Mutating a minibinder against a sigma-70 domain protein

The target is an RNA polymerase sigma-70 domain-containing protein from Bacillaceae.

Target sequence: MQSLNYEDQALWARWKEWKDPAAGDDLMRRYMPLVTYHVGRISIGLPKSVHKEDLISLGMLGLYDALEKFDPGRDLKFDTYASFRIRGAIIDGLRKEDWLPRTSREKKKK

Starting binder: QDIEEYMFYIYISLQDIVYGIVEEFDDDEDDDDDDDEEEDELIEMALEIFFMIDDFYILLMKLYKSLNQ

Co-folded model of the target and the binder:
Amino acid sequence: MQSLNYEDQALWARWKEWKDPAAGDDLMRRYMPLVTYHVGRISIGLPKSVHKEDLISLGMLGLYDALEKFDPGRDLKFDTYASFRIRGAIIDGLRKEDWLPRTSREKKKK
Amino acid sequence: QDIEEYMFYIYISLQDIVYGIVEEFDDDEDDDDDDDEEEDELIEMALEIFFMIDDFYILLMKLYKSLNQ
Repeated sequence: MQSLNYEDQALWARWKEWKDPAAGDDLMRRYMPLVTYHVGRISIGLPKSVHKEDLISLGMLGLYDALEKFDPGRDLKFDTYASFRIRGAIIDGLRKEDWLPRTSREKKKK
Repeated sequence: QDIEEYMFYIYISLQDIVYGIVEEFDDDEDDDDDDDEEEDELIEMALEIFFMIDDFYILLMKLYKSLNQ
């Protein structure tokens, strides 16, 4: 079954109603391409001090946050919601790294 | 050259501003029990803006490299 609706609905029910960790893992794997897509777009001008693998890790945190917060009953598609959270997590991580000169956020650079 | 790093910094900063605007509205969602549609529209608009910023940045980098090769 290729339909996003049938398999996603079953995984979402297990995850949201039952907190099944296996369903959460399956949703993460199913939506992993969304993470790599957004990392790819952000990586075009990436400074050499920033590794693409770090962005993927940040994006996966954003995807997981989306899984926790998304209400499947709303009209917004999960791809859209997750893209927003993935982007936000990557951007927030990049802002917290010491290579950006502007922020007065905690600079633990030695 | 440092200009490419500043262009990337601006690219990230613009997206951070957009993200922060949506997060600010999302923080007091106790009074939107009847209208998730407003939050959904803000998220959809933010994503459209992110993709526009991506495309602008790609073009700007190409122009810069053409002029400074």

All structures and effects on binding here are computed rather than measured.

What does Glu39Asp + Asp40Val + Asp54Asn do to the starting binder, our baseline? Predicted affinity is far lower. Binder residues 39 and 40, on the second helix, formed salt bridges with target Arg74, and Asp54 with target Arg41 and Arg87. Losing two negative charges opposite arginines is a plausible cause, but the mutant cannot be placed reliably enough to tell.

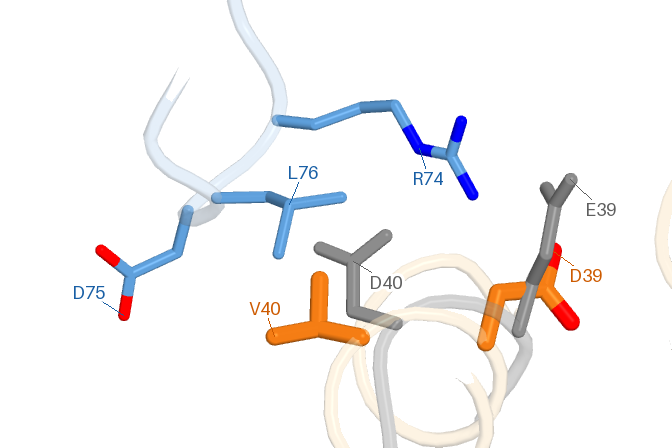
Asp40Val and Glu39Asp near target Arg74 and Leu76, with old side chains gray, new ones orange and target residues blue. These views use one predicted model apiece and draw its polar contacts as dashes; the discussion ignores those that don't recur across predictions.

How does Tyr11Trp + Leu47Ile fare? It underperforms in silico. On the binder's first helix, Trp11 reaches beyond target Ile42 to Leu46, Ile91 and Leu94. However, binder Phe8 loses target Gly45 and Pro47, and binder residue 47 loses target Thr80. The larger ring may gain at its neighbors' expense.

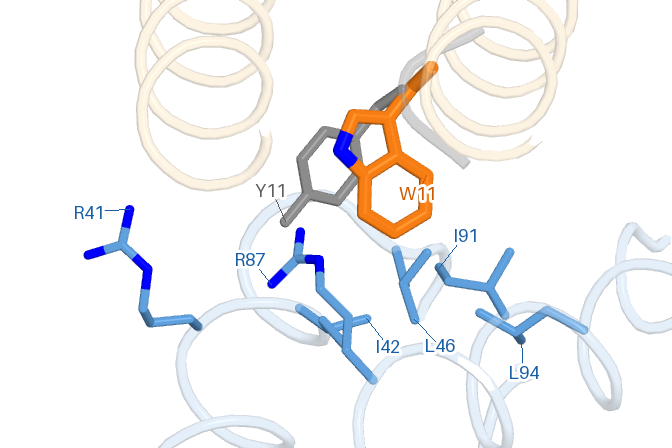
Tyr11Trp near target Ile42, Leu46, Ile91 and Leu94.

What about Asp16Ala + Asp36Gln? This trial comes out ahead in the prediction and becomes the baseline. Binder Ala16 gives up a salt bridge to target Arg95 but still touches it. Binder Asp36 sat near target Asp71, whereas neutral Gln36 rests against target Arg74. Relief of charge repulsion may contribute, though the two mutations are not separated.

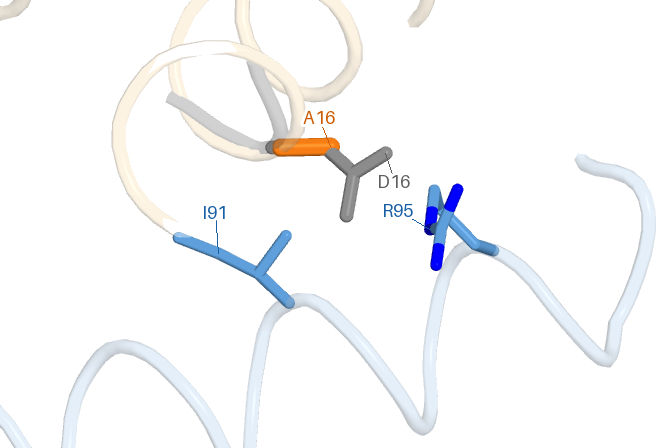
Asp16Ala near target Ile91 and Arg95.

What follows from Tyr11Lys + Glu23Asp + Glu39Ala? The set is predicted to be advantageous and is carried forward. Where binder Tyr11 leaned on target Ile42, Lys11 hydrogen bonds to the backbone of Ile42 and Ile44, whose carbonyls suit an amino group. Binder Asp23 keeps the salt bridge to target Arg85. Binder Ala39 surrenders the one to target Arg74, but binder Asp26 picks it up.

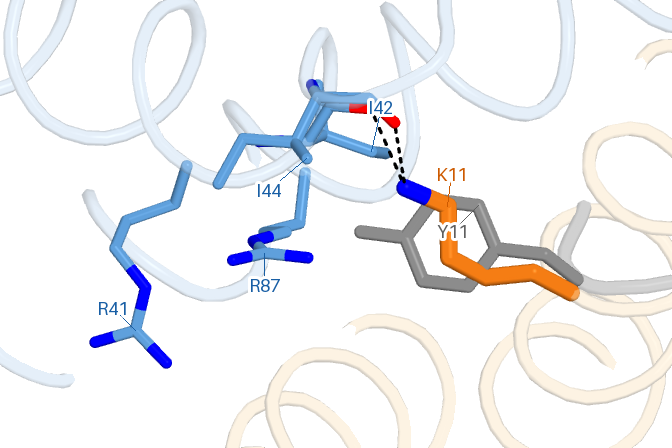
Tyr11Lys near target Ile42 and Ile44.

Now, how does Phe8Tyr + Ala46Lys + Asp54Glu compare? It is predicted to destabilize the complex greatly. Binder Tyr8 gains a backbone hydrogen bond to target Ile42 but loses Leu94, and Glu54 retains its salt bridges. Binder Lys46 puts a charge against target Phe84, where alanine sat, while binder Gln15 and Tyr19 lose hydrogen bonds. Larger side chains may be disturbing a close fit.

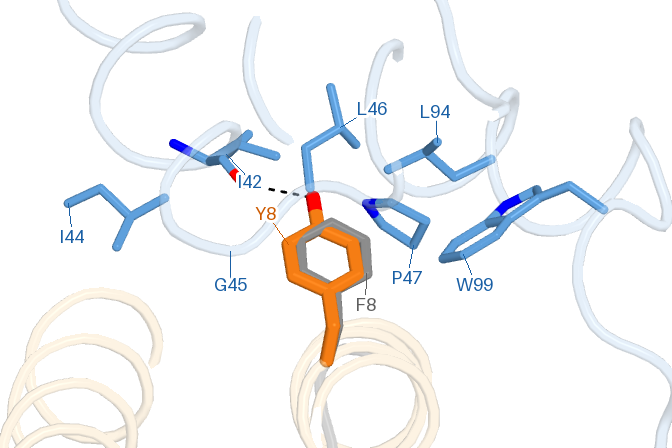
Phe8Tyr near target Ile42, Pro47, Leu94 and Trp99.

And Gln15Ser + Phe50Met + Tyr57His? These are predicted to be tolerated, with little change, so the baseline stays. Binder Ser15 loses the hydrogen bond to target Arg87, and His57 keeps target Ile44 but not Gly45. Binder Met50 loses target Ile91 yet still covers Phe84 and Arg87, suggesting that a long nonpolar chain can replace the ring.

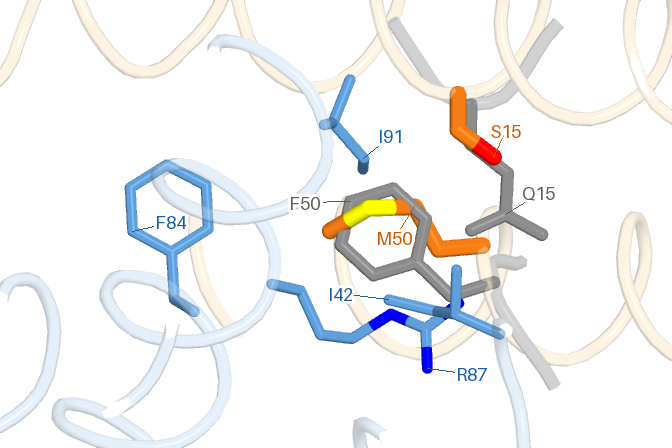
Phe50Met and Gln15Ser near target Phe84, Arg87 and Ile91.

What happens with Tyr9Asp + Val22Tyr + Phe50His? The trial falls far behind in the prediction. Binder Tyr9 lay against target Pro47, Trp99 and Leu100, a greasy patch that Asp9 scarcely reaches. Binder His50 hydrogen bonds to target Arg87 but leaves Phe84 and Ile91, while Tyr22 stays on target Phe84. Lost hydrophobic contact is the likely cost.

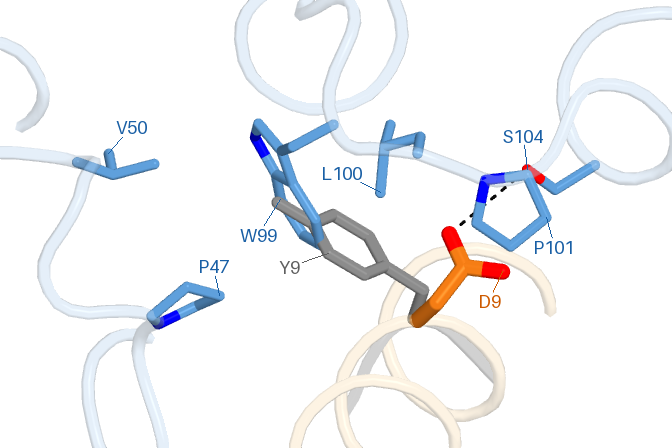
Tyr9Asp near target Pro47, Trp99 and Leu100.

Where does Glu5Asp + Tyr9Leu + Asp54Pro leave us? With much lower predicted affinity, and no trustworthy placement of the binder. Binder Glu5 and Tyr9 both touched target Pro47. Proline at binder position 54 cannot form the salt bridges to target Arg41 and Arg87 and tends to break helices, making it a suspect, though an unproven one.

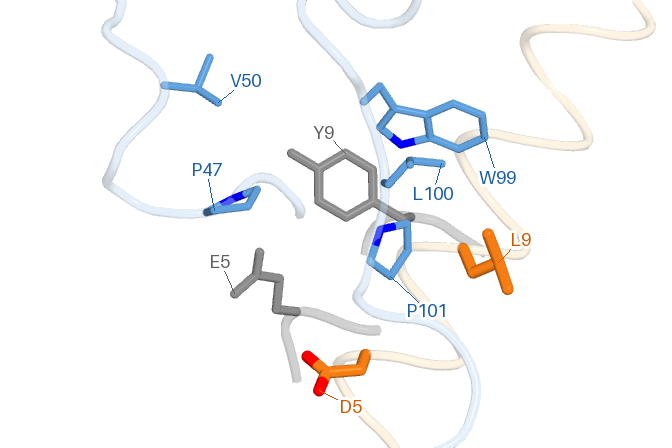
Tyr9Leu and Glu5Asp near target Pro47, Trp99 and Leu100.

What is the effect of Asp27Ser + Ile43Gln + Phe51Tyr? It is predicted to be damaging. Binder Ser27 drops a salt bridge to target Lys69. Binder Gln43 keeps target Tyr81 and Phe84 but loses Leu76, a nonpolar partner probably better served by isoleucine. Binder Tyr51 preserves the contacts with target Tyr37, His38 and Arg41.

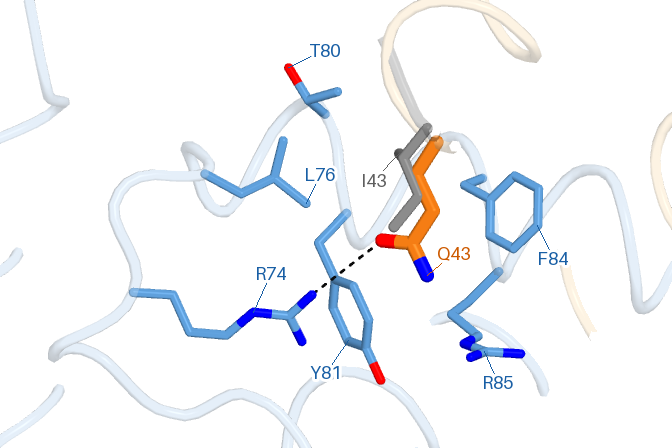
Ile43Gln near target Leu76, Tyr81 and Phe84.

How about Phe8Glu + Ile58Val? The pair comes out behind in the prediction. Binder Phe8 spanned the target loop from Ile44 to Pro47 and reached Leu94, whereas Glu8 touches only Gly45. The shorter binder Val58 lets go of target Ile44. Both changes appear to strip nonpolar cover from the same loop.

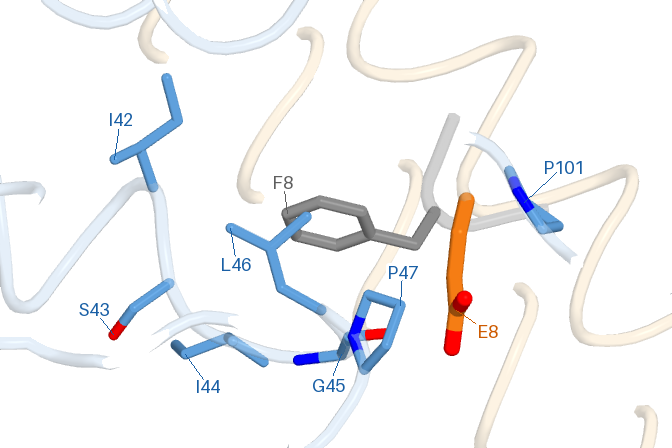
Phe8Glu near target Ile44, Gly45, Leu46 and Pro47.

What do we get from Ala16Asp + Asp26Glu? Predicted affinity is about the same, and the baseline is kept. Binder Glu26 maintains the salt bridges to target Arg74 and Arg85. Restored binder Asp16 pairs with target Arg105 but also approaches Asp92, so attraction and repulsion may cancel.

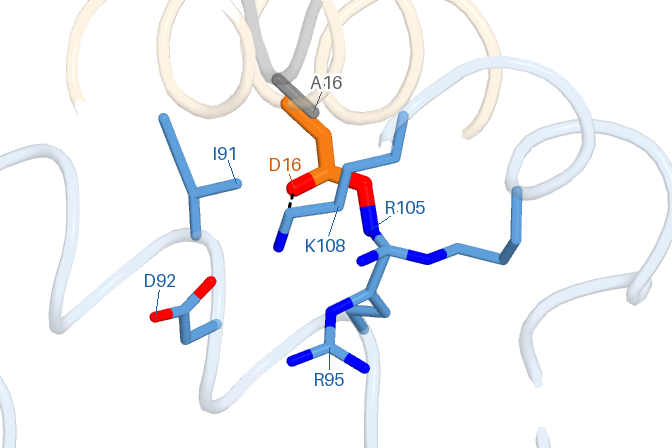
Ala16Asp near target Asp92, Arg95 and Arg105.

How does the complex respond to Glu5Trp + Phe8Leu + Val22Lys? It is strongly destabilized in the prediction. Binder residue 5 moves from target Pro47 to Pro101, and Leu8 holds only target Gly45 and Leu46. Binder Lys22 brings a charge to target Phe84, and binder Ile12 loses target Ile42 and Leu94. The first helix seems less well seated.

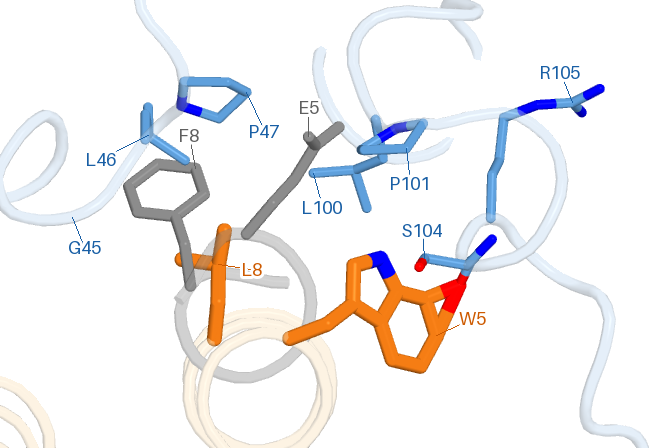
Phe8Leu and Glu5Trp near target Leu46, Pro47 and Pro101.

What of Phe8Ala + Glu44Ser + Phe50Leu? This combination underperforms in silico. Binder Ala8 only grazes the loop that phenylalanine covered, and Ser44 hardly reaches target Leu76. Binder Leu50 keeps target Arg87 but, unlike methionine, misses Phe84. Each side chain may simply be too short.

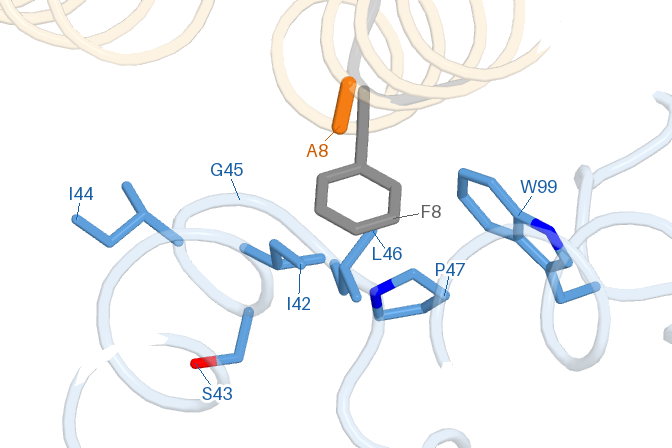
Phe8Ala near target Gly45, Leu46 and Trp99.

What does Glu5His + Asp26Asn + Ile43Ala bring? Lower predicted affinity. Binder His5 still touches target Pro47, but neutral Asn26 forfeits the salt bridges to target Arg74 and Arg85. Binder Ala43 retains target Phe84 while losing Leu76 and Tyr81. Either loss could account for the result.

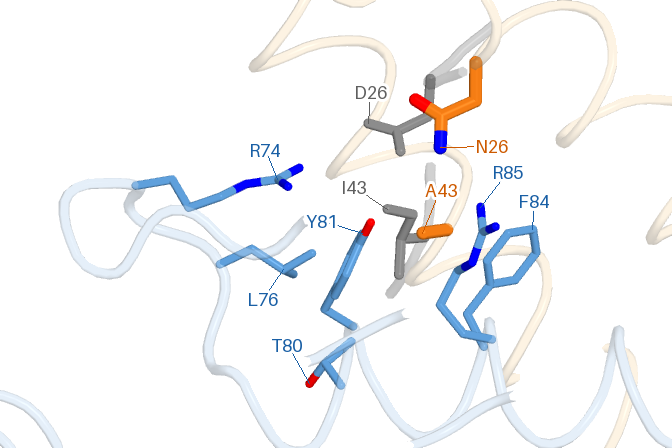
Ile43Ala and Asp26Asn near target Arg74, Leu76, Tyr81 and Arg85.

How does Tyr19Phe + Leu47Val + Phe50Val turn out? It is predicted to destabilize the complex. Binder Phe19 gains contact with target Arg87 and Ile91 but loses the hydrogen bond to Arg85. Binder Val47 loses target Thr80, and Val50 loses target Phe84 and Ile91. The valines probably leave this helical surface underfilled.

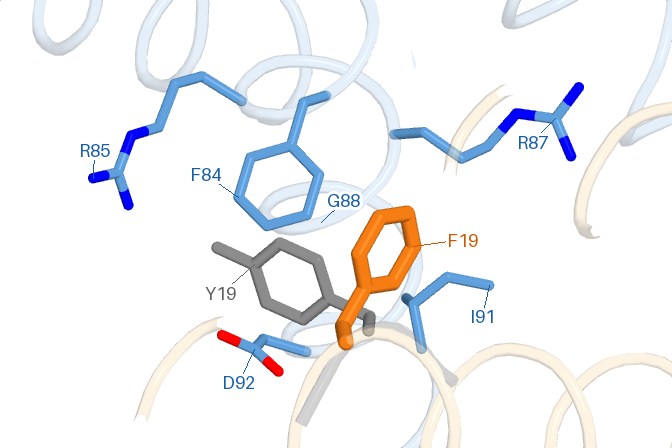
Tyr19Phe near target Phe84, Arg85, Arg87 and Ile91.

And if we try Phe8Glu + Val22Ser? It underperforms by a wide margin in silico. Binder Glu8 touches only target Gly45 and Pro47, while Ser22 offers target Phe84 a small polar group in place of a hydrophobic one. The drop exceeds that of Phe8Glu + Ile58Val, hinting that Val22 matters.

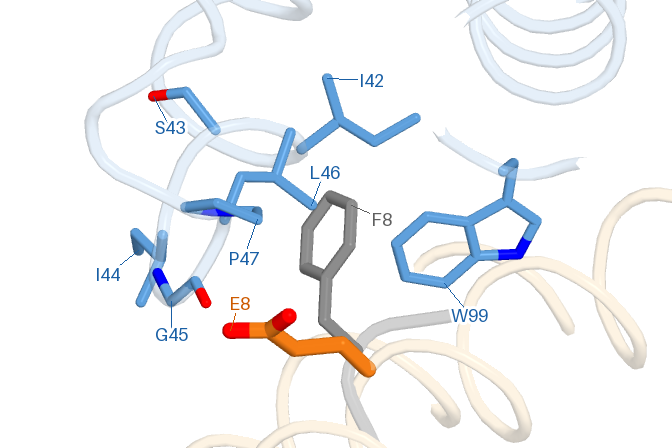
Phe8Glu near target Gly45, Leu46 and Pro47.

What comes of Asp40Tyr + Leu47His? The pair is predicted to be very damaging. Binder Tyr40 trades its salt bridge to target Arg74 for packing on Arg74, Leu76 and Tyr81, while binder Ile43 loses Leu76 and binder Asp26 loses Arg74. Binder His47 keeps target Thr80 but leaves Ser83 and Phe84. Crowding and lost nonpolar contact may both contribute.

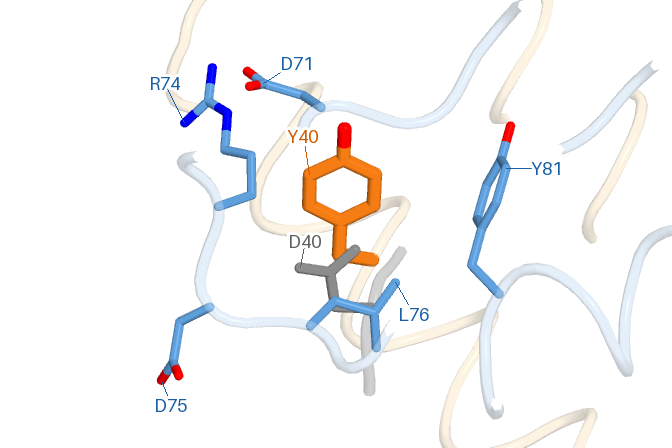
Asp40Tyr near target Arg74, Leu76 and Tyr81.

How does Glu29Ala + Asp40Asn + Lys65Arg perform? It outperforms the baseline in silico and replaces it. Binder Asn40 exchanges the salt bridge for hydrogen bonds to target Arg74 and the backbone of Asp75, still touching Leu76. An amide can both donate and accept, which may suit this loop of mixed charge. Binder residues 29 and 65 make no lasting target contact before or after, though indirect effects remain possible.

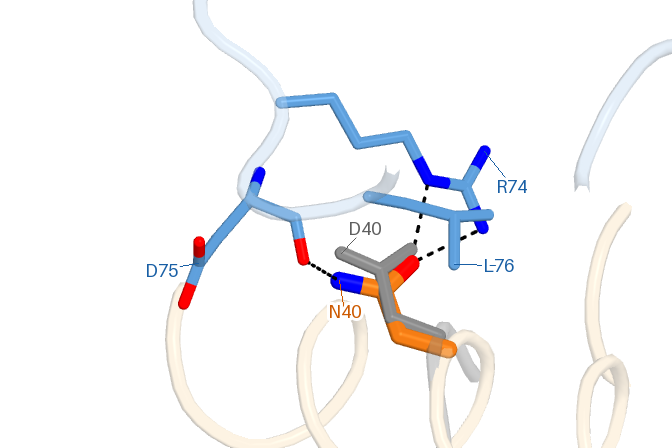
Asp40Asn near target Arg74, Asp75 and Leu76.

That design is the best overall, far ahead of the start in the prediction and with a confidently modelled interface. It carries Tyr11Lys + Asp16Ala + Glu23Asp + Glu29Ala + Asp36Gln + Glu39Ala + Asp40Asn + Lys65Arg.

Final binder: QDIEEYMFYIKISLQAIVYGIVDEFDDDADDDDDDQEEANELIEMALEIFFMIDDFYILLMKLYRSLNQ

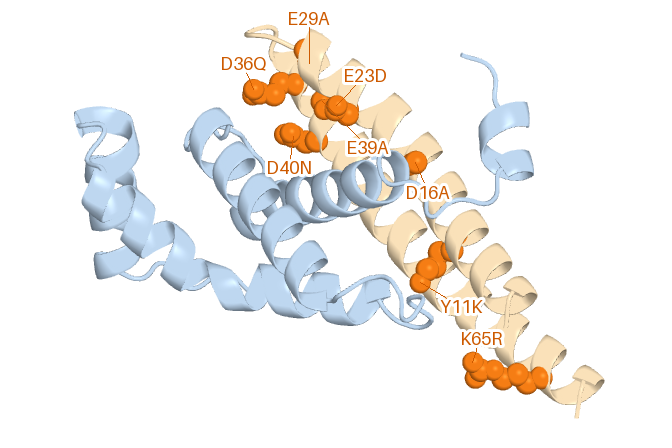
The final complex, with the target pale blue, the binder pale orange and side chains that differ from the start as orange spheres.

So what does this target want? Since mutations came in groups, the lessons are inferences. The predictions favor aromatic binder residues at 8 and 9, covering the target's Ile44 to Pro47 loop and Trp99 and Leu100. Around target Phe84 and Leu76 they favor close nonpolar packing from binder Val22, Ile43, Ala46, Leu47 and Phe50, with methionine tolerated at 50. Binder Tyr19 adds both packing and a hydrogen bond there.

The predictions also favor acids at binder positions 23, 26 and 54, facing target Arg85, Arg74, Arg41 and Arg87. Near target Asp71 and Asp75 they favor neutral amides at binder 36 and 40, and binder Lys11 suits the backbone of target Ile42 and Ile44. What they disfavor is shrinking the hydrophobic anchors or making them polar, adding bulk at binder 11 or 40, and replacing Asp54, as even the design with glutamate there fell far behind.